Editing a nanobody against a Cladophialophora EthD domain-containing protein

The target was an EthD domain-containing protein from Cladophialophora.

Target sequence: MAPGCVVIYFNPIQSDGEDVLPSWRKKVQEKIPGFQLRTKMVATDPSDIEANFYRYEDFIEVEDASKVTKDLIKDMCEESPLQHSDWHVYERISKDKRDDLVGDERPAGSQIVQVGSAPIDSPEHMEEYHTWYRTEHRPRLSKVQGWCIGTRWQFLFEHGDGKAPRRRILAQQQYEKENGLGGTQWKSSMQSEWSKRVISNVEMPSHRRTWEIVQ

Starting nanobody, numbered sequentially rather than by an antibody scheme: QVQLVESGGGLVQAGGSLRLSCAASGRTDDILTTGWFRQAPGKERDIVAAINLIVDVTYYADSVKGRFTISRDNAKNTVYLQMNSLKPEDTAVYYCNAEGSNGYSPGSYNSWGQGTQVTVSS

Folding the sequences together gives this model.
């Protein structure tokens, strides 16, 4: 049994005066087995029809990824009132939290960075990627001002319109509203000969999204 | 803001070569990745090549590996695409793209140039 997530990328329905999101979200919570936590997010990166099409995301953590089936996700996606959506299901690889945090709080205004990575799919390259991430990259990221929680996820399956780029590994980092992203410490997380080798051994470029947590 | 201007497109015979340039201006110190994409009529934009400007790592689509080379000149804030052994299938509008390294804050961006036409005749 491994924790998982259901990531729902979507654009909302037209405004005819009724907001259907609360009722839809309630149905999703009732139907997803082992539902633990929903984090609602709005994109902060620029819109792009191919790379950054979706402006909203619900990130749903679940107790056991194996209980979330392809048929369940297909049915929920096709029954949803959303104009466009893509549903991705992952299994958790790791979770790290800043030592001085009391809980896993997700305050509104917090910032989320999601990076999809596609290491070459071989035992050697995957092992090096995970070792590098665990022992060098994440420790350096965790020193960036405002870093809170980092999680990594293994892709299982997807259903939807096919408008959300997807990679085999998803890394998600939560930061405080004021943070050191883009600064010297953040850049240093990628500046080593080991990082250069790992980042070059990919099947396709990483895909980066940024979001703000909302209530 | 980053402004991108592509140049170097044109008409060339199959087997020929072209070099595309993507000149960046504005807030260029925030660029994480610069890439080349192409779009043939009636098709979606496809990635051709990319370079991560922090670690100097390159990527190539399988259809262009061995024929195309992406490179940069930091002093000129310019990224190049050297295209050799061109095929009629390479005919497309080529777009330069830059993705910001500070993708969370209001300075985050994903900027596109206006495109440059490449036509390869058989």
């Amino acid at each position: 049994m491994a924790p998982g997530c259901v990531v729902i990328y979507f654009n909302p329905i037209q405004s005819d005066g009724e907001d259907v999101l609360p009722s839809w979200r309630k149905k999703v919570q009732e139907k997803i087995p082992g539902f633990q936590l929903r984090t609602k997010m709005v994109a902060t990166d620029p819109s792009d029809i191919e790379a950054n099409f979706y402006r909203y995301e619900d990130f749903i953590e679940v107790e056991d990824a194996s209980k979330v089936t392809k048929d369940l996700i297909k049915d929920m996606c096709e029954e949803s009132p959303l104009q466009h959506s893509d549903w991705h299901v992952y299994e958790r690889i790791s979770k790290d939290k800043r030592d001085d945090l009391v809980g896993d709080e997700r305050p509104a205004g917090s910032q989320i960075v999601q990076v999809g990575s596609a290491p070459i799919d071989s035992p050697e390259h995957m092992e090096e990627y995970h070792t590098w991430y665990r022992t060098e990259h994440r420790p350096r990221l965790s020193k960036v001002q405002g870093w809170c929680i980092g999680t990594r996820w293994q892709f299982l399956f997807e259903h939807g319109d096919g408008k959300a780029p997807r990679r085999r590994i998803l890394a998600q980092q939560q930061y405080e509203k004021e943070n050191g992203l883009g600064g010297t410490q953040w850049k240093s997380s990628m500046q080593s000969e080991w990082s250069k080798r790992v980042i070059s051994n990919v099947e396709m470029p990483s895909h980066r999204r940024t979001w703000e947590i909302v209530q | 803001q980053v402004q991108l201007v592509e140049s170097g497109g044109g008409l060339v015979q199959a087997g020929g070569s072209l070099r595309l340039s993507c000149a960046a201006s504005g807030r260029t110190d925030d660029i994480l990745t610069t890439g080349w994409f192409r779009q043939a009529p009636g098709k979606e934009r496809d990635i051709v090549a990319a370079i991560n400007l922090i670690v100097d790592v390159t990527y190539y689509a399988d259809s262009v590996k061995g024929r195309f080379t992406i490179s940069r000149d930091n002093a000129k804030n310019t990224v190049y695409l050297q295209m050799n052994s061109l095929k009629p299938e390479d005919t497309a509008v080529y777009y330069c793209n830059a993705e910001g390294s500070n993708g969370y804050s209001p300075g985050s961006y994903n900027s596109w140039g206006q495109g440059t036409q490449v036509t390869v005749s058989s």

Every structure described here, and every gain, loss or neutral effect, was estimated by computation rather than measured.

The first candidate carried T34I in CDR1, where the binder's Thr34 had no lasting contact with the target. It scored about level with the parent sequence, meaning the best design so far, and was set aside. Ile34 did not engage the target either. New contacts appeared elsewhere, from binder Ser108 to target Thr210 and binder Tyr109 to target Pro46, without a net benefit.

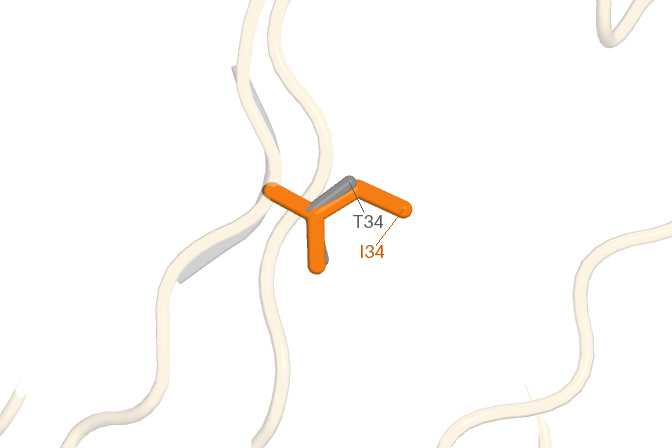
T34I is shown with the old side chain in gray and the new one in orange; target residues, blue in close-ups, were too distant to be drawn. Only one of the repeated predictions is pictured each time, with dashes for its possible hydrogen bonds; the text counts only contacts that most of the models share.

The edit I54P replaced a CDR2 isoleucine that lay against the target's Trp186, Met190 and Gln191. It was computed to be strongly unfavorable. No reliable binding pose emerged. Proline has a shorter reach than isoleucine and restricts the backbone, so it may have both removed hydrophobic packing and distorted the loop.

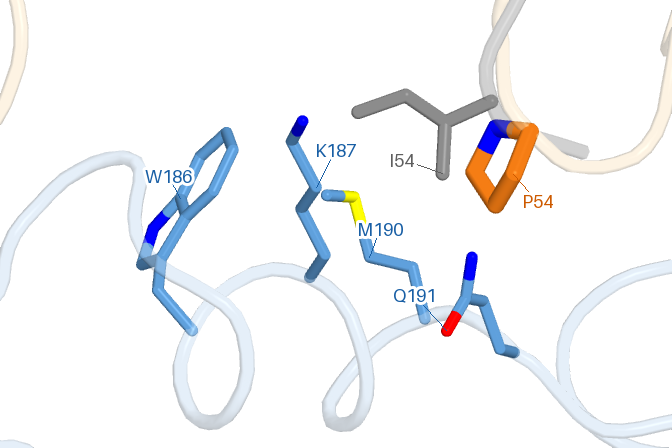
I54P is overlaid on the parent's pose beside target Trp186, Lys187, Met190 and Gln191.

The next candidate combined I54T, at that same site, with G103S and Y104F in CDR3. The binder's Gly103 had made a backbone hydrogen bond to target Thr210, while its Tyr104 had rested on target Gln111, Leu181 and Thr210. The combination underperformed the parent sequence in silico and could not be placed on the target with confidence. A smaller, more polar residue at 54 was a plausible cause, but the three edits were not separated.

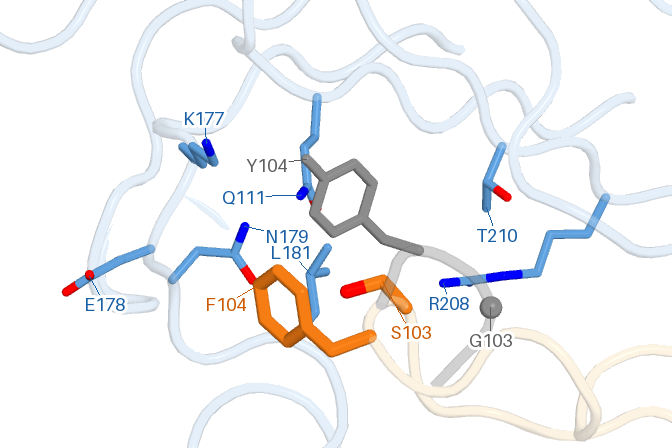
Y104F and G103S are overlaid on the parent's pose near target Gln111, Leu181, Arg208 and Thr210.

Y104E on its own put glutamate in place of the tyrosine that met target Gln111, Leu181 and Thr210. This candidate scored below the parent sequence, and its pose was uncertain. A negative charge may have been poorly accommodated beside the nonpolar Leu181.

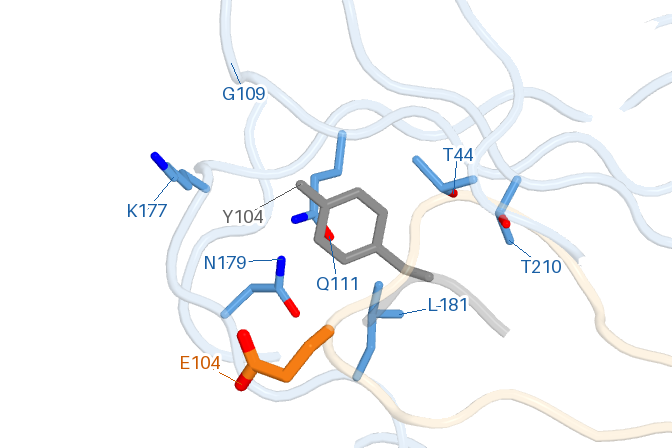
Y104E is overlaid on the parent's pose among target residues including Thr44, Gln111, Leu181 and Thr210.

V55A shortened a CDR2 valine that touched Met190, on a helix of the target. The edit was predicted to stabilize the complex greatly, and this candidate became the parent sequence. Ala55 still touched Met190, and the neighboring binder Ile54 gained a backbone hydrogen bond to target Gln191. Removing the branched side chain probably let the loop settle more comfortably against the helix.

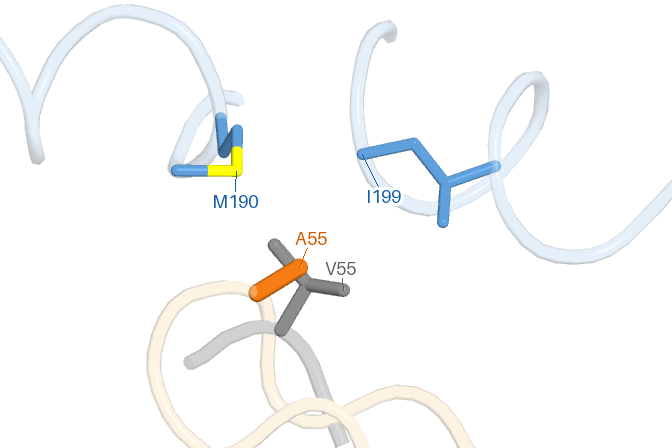
V55A is shown with target Met190 and Ile199.

With Ala55 in place, V57Q altered a CDR2 valine that nestled against the target's helical Lys196, Ile199 and Ser200. It scored far below the parent sequence, with no dependable pose. Valine likely suited the nonpolar surface of Ile199 and the hydrocarbon stem of Lys196 better than a longer, polar glutamine did.

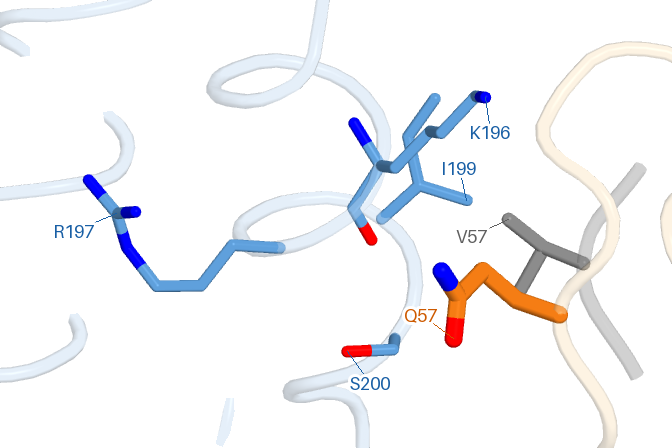
V57Q is shown with target Lys196, Arg197, Ile199 and Ser200.

G103S was then tried alone; in the current parent sequence, Gly103 no longer held a persistent target contact. The computed effect was neutral, and the edit was not kept. Ser103 only grazed target Thr44, Gln111 and Thr210, suggesting room for a small side chain but little to gain from it.

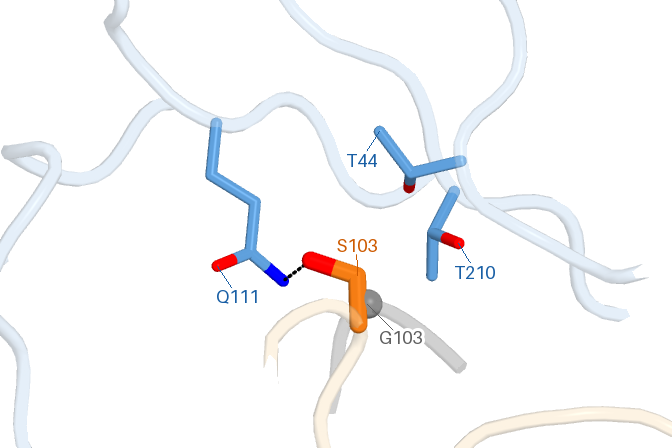
G103S is shown with target Thr44, Gln111 and Thr210.

Y104F removed the hydroxyl from binder Tyr104, which by now also lacked a consistent partner on the target. The candidate scored on a par with the parent sequence, which stayed unchanged. Phe104 lay against target Thr44, Gln111, Val113, Leu181 and Thr210, so added contacts did not guarantee an improvement. The neutral results for G103S and Y104F cast suspicion on I54T in the earlier triple, although that candidate had a different parent.

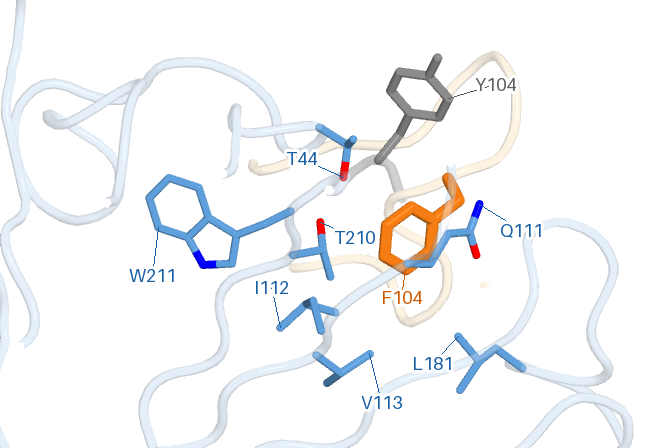
Y104F is shown with the old binder overlaid on the new pose, near target Thr44, Gln111, Val113, Leu181 and Thr210.

Another candidate joined I54P, N102D and Y104A. Binder Ile54 had contacted target Lys187, Met190 and Gln191, with a backbone hydrogen bond to the last. In CDR3, Asn102 had brushed target Leu181, Arg208 and Thr210, and Tyr104 had no regular contact. The set was computed to be highly unfavorable and gave no trustworthy pose. Proline at 54 had already been damaging alone and could have accounted for this, though the other edits may have contributed.

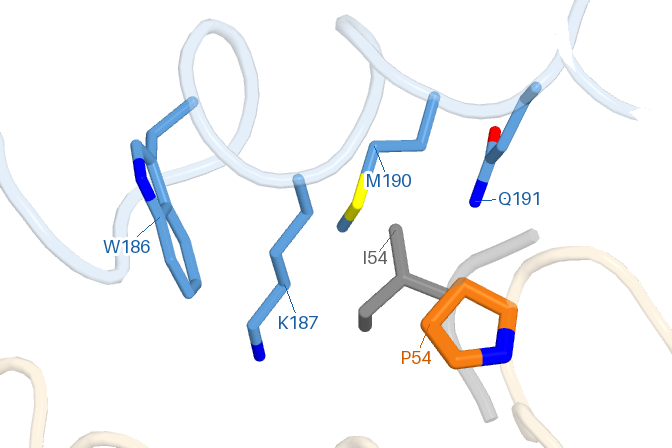
I54P is shown with target Trp186, Lys187, Met190 and Gln191.

G103A added a methyl group to binder Gly103, which had no firm hold on the target. It made no appreciable difference in silico and was left behind. Ala103 sat against target Gln111 and Thr210; as with serine, a small side chain seemed merely tolerated.

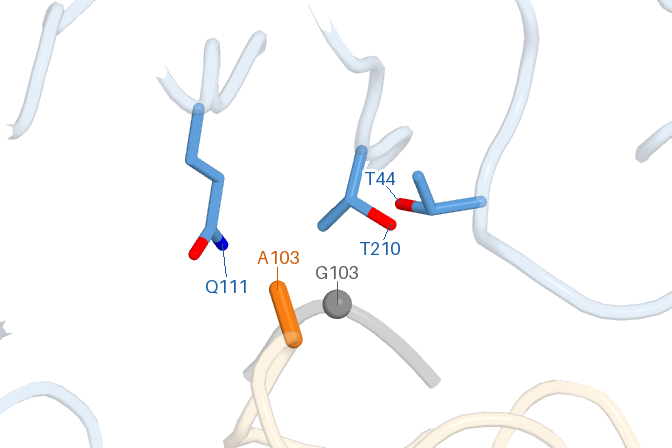
G103A is shown with target Thr44, Gln111 and Thr210.

I54L, V57F and G103A came together next. They replaced the isoleucine on target Lys187, Met190 and Gln191, the valine on target Lys196, Ile199 and Ser200, and the unengaged glycine. The candidate underperformed by a wide margin in silico, and its placement was unresolved. Since G103A alone was neutral, one or both CDR2 edits were the likely cause. Both kept hydrophobic character, which suggested that shape and size mattered here too.

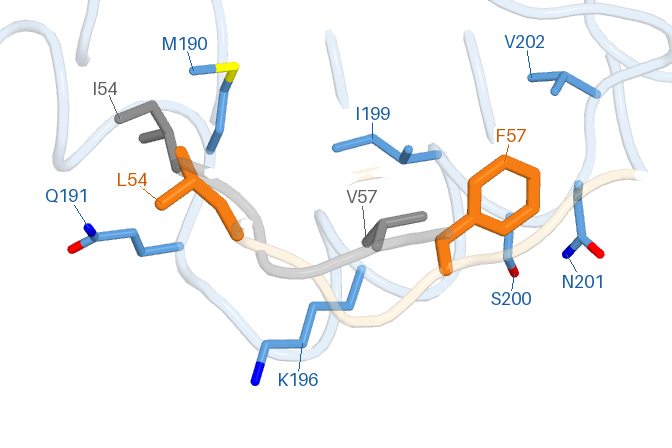
I54L and V57F are shown with target residues including Met190, Gln191, Lys196, Ile199 and Ser200.

S101M, G107R and N110Y all fell in CDR3. Ser101 had touched target Trp186, whereas Gly107 and Asn110 had no sustained contacts. This candidate outperformed the parent sequence in silico, and all three edits were carried forward. Met101 reached target Leu181, Gly182, Trp186 and Thr210, Arg107 met target Thr44, and Tyr110 met target Ala51. The larger side chains plausibly covered more of the target's surface, but no single edit could be credited.

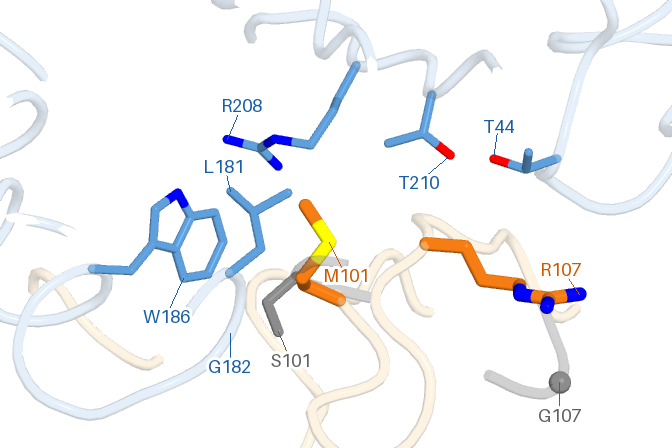
S101M and G107R are shown with target Thr44, Leu181, Gly182, Trp186, Arg208 and Thr210.

I54M exchanged the binder isoleucine on target Lys187, Met190 and Gln191 for an unbranched side chain. It was predicted to destabilize the complex severely. Met54 kept Lys187 and Met190 but lost Gln191, while binder Pro106 picked up packing against target Gln111. These modest shifts hardly explained so large a drop; flexible methionine may have lacked isoleucine's compact fit.

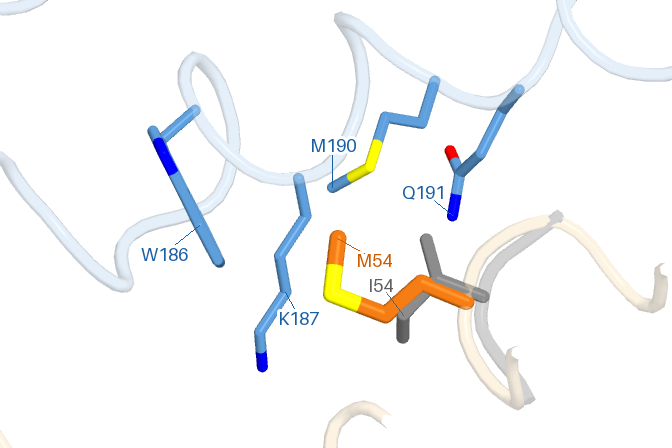
I54M is shown with target Trp186, Lys187, Met190 and Gln191.

P106G replaced a CDR3 proline that leaned on target Leu181 and made a backbone hydrogen bond to target Gln111. The edit was computed to be favorable and entered the parent sequence. Gly106 only skimmed target Leu181 and Thr210, but binder Asp56 gained a salt bridge to target Lys196, binder Tyr110 a hydrogen bond to the backbone of target Arg208, and binder Arg45 packing against target Glu50. A more flexible loop may have allowed the wider interface to seat better.

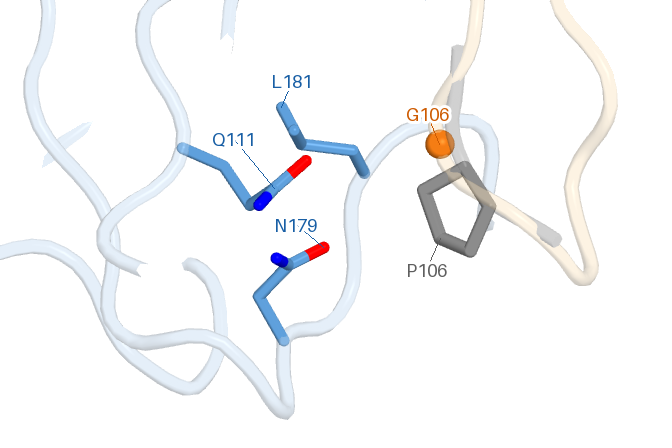
P106G is shown with target Gln111, Asn179 and Leu181.

A55S added a hydroxyl to binder Ala55, which lightly touched target Met190, Lys196 and Ile199. The candidate scored below the parent sequence. Ser55 pressed against Lys196, and that lysine's salt bridge with binder Asp56 disappeared. New contacts from binder Met101 to target Thr210 and binder Ser108 to target Asp45 apparently did not compensate. Together with the valine result, this suggested that position 55 suited a side chain both small and nonpolar.

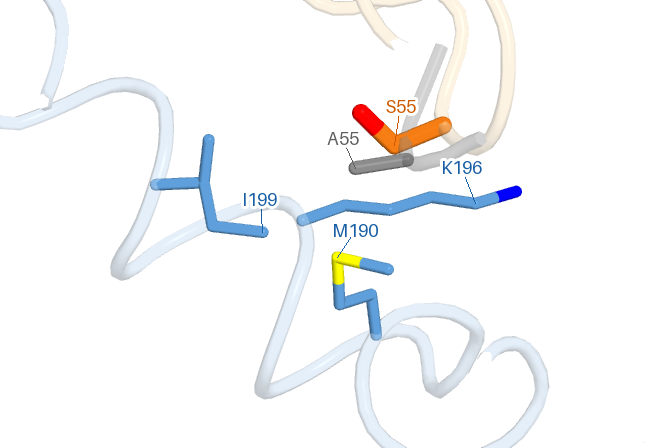
A55S is shown with target Met190, Lys196 and Ile199.

L32W enlarged a CDR1 leucine that rested on target Trp186. It was computed to be unfavorable. Trp32 contacted target Trp186, Met190 and Arg208, and binder Met101 also gained packing. However, binder Asp29 lost its backbone hydrogen bond to target Lys187, and binder Tyr110 lost target Asn52 and His207. The bulky ring may have won local contact by displacing other parts of the interface.

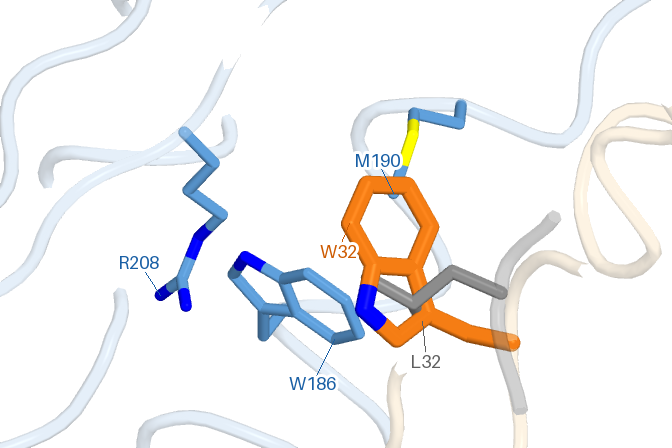
L32W is shown with target Trp186, Met190 and Arg208.

The best design overall was the candidate that added P106G to V55A, S101M, G107R and N110Y. It scored far above the starting nanobody, and its interface was predicted with confidence.

Final sequence: QVQLVESGGGLVQAGGSLRLSCAASGRTDDILTTGWFRQAPGKERDIVAAINLIADVTYYADSVKGRFTISRDNAKNTVYLQMNSLKPEDTAVYYCNAEGMNGYSGRSYYSWGQGTQVTVSS

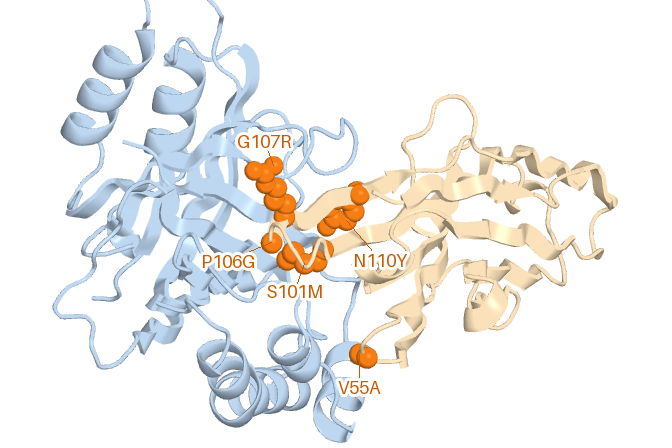
The final complex is shown with the target in pale blue, the binder in pale orange and the side chains that differ from the start as orange spheres.

The predictions favored a closely fitted CDR2 on the target's largely helical stretch from Lys187 to Ser200: branched, hydrophobic Ile54 and Val57, a small, nonpolar Ala55, and an acidic Asp56 paired with target Lys196. In CDR3 they favored flexible Gly106 and, as a group, the larger Met101, Arg107 and Tyr110, which met target Trp186, Thr44 and Ala51 respectively. Binder Leu32 also rested on Trp186. Further modelled support came from positions never edited, including binder Tyr59 on target Glu203 through Pro205, a salt bridge from binder Glu99 to target Arg208, and a hydrogen bond from binder Trp112 to target Asp48. Conservative edits at binder positions 103 and 104 offered no gain. The predictions argued against replacing Ile54 or Val57, even with the other hydrophobic residues tried, and against serine or valine at 55, glutamate at 104 and tryptophan at 32.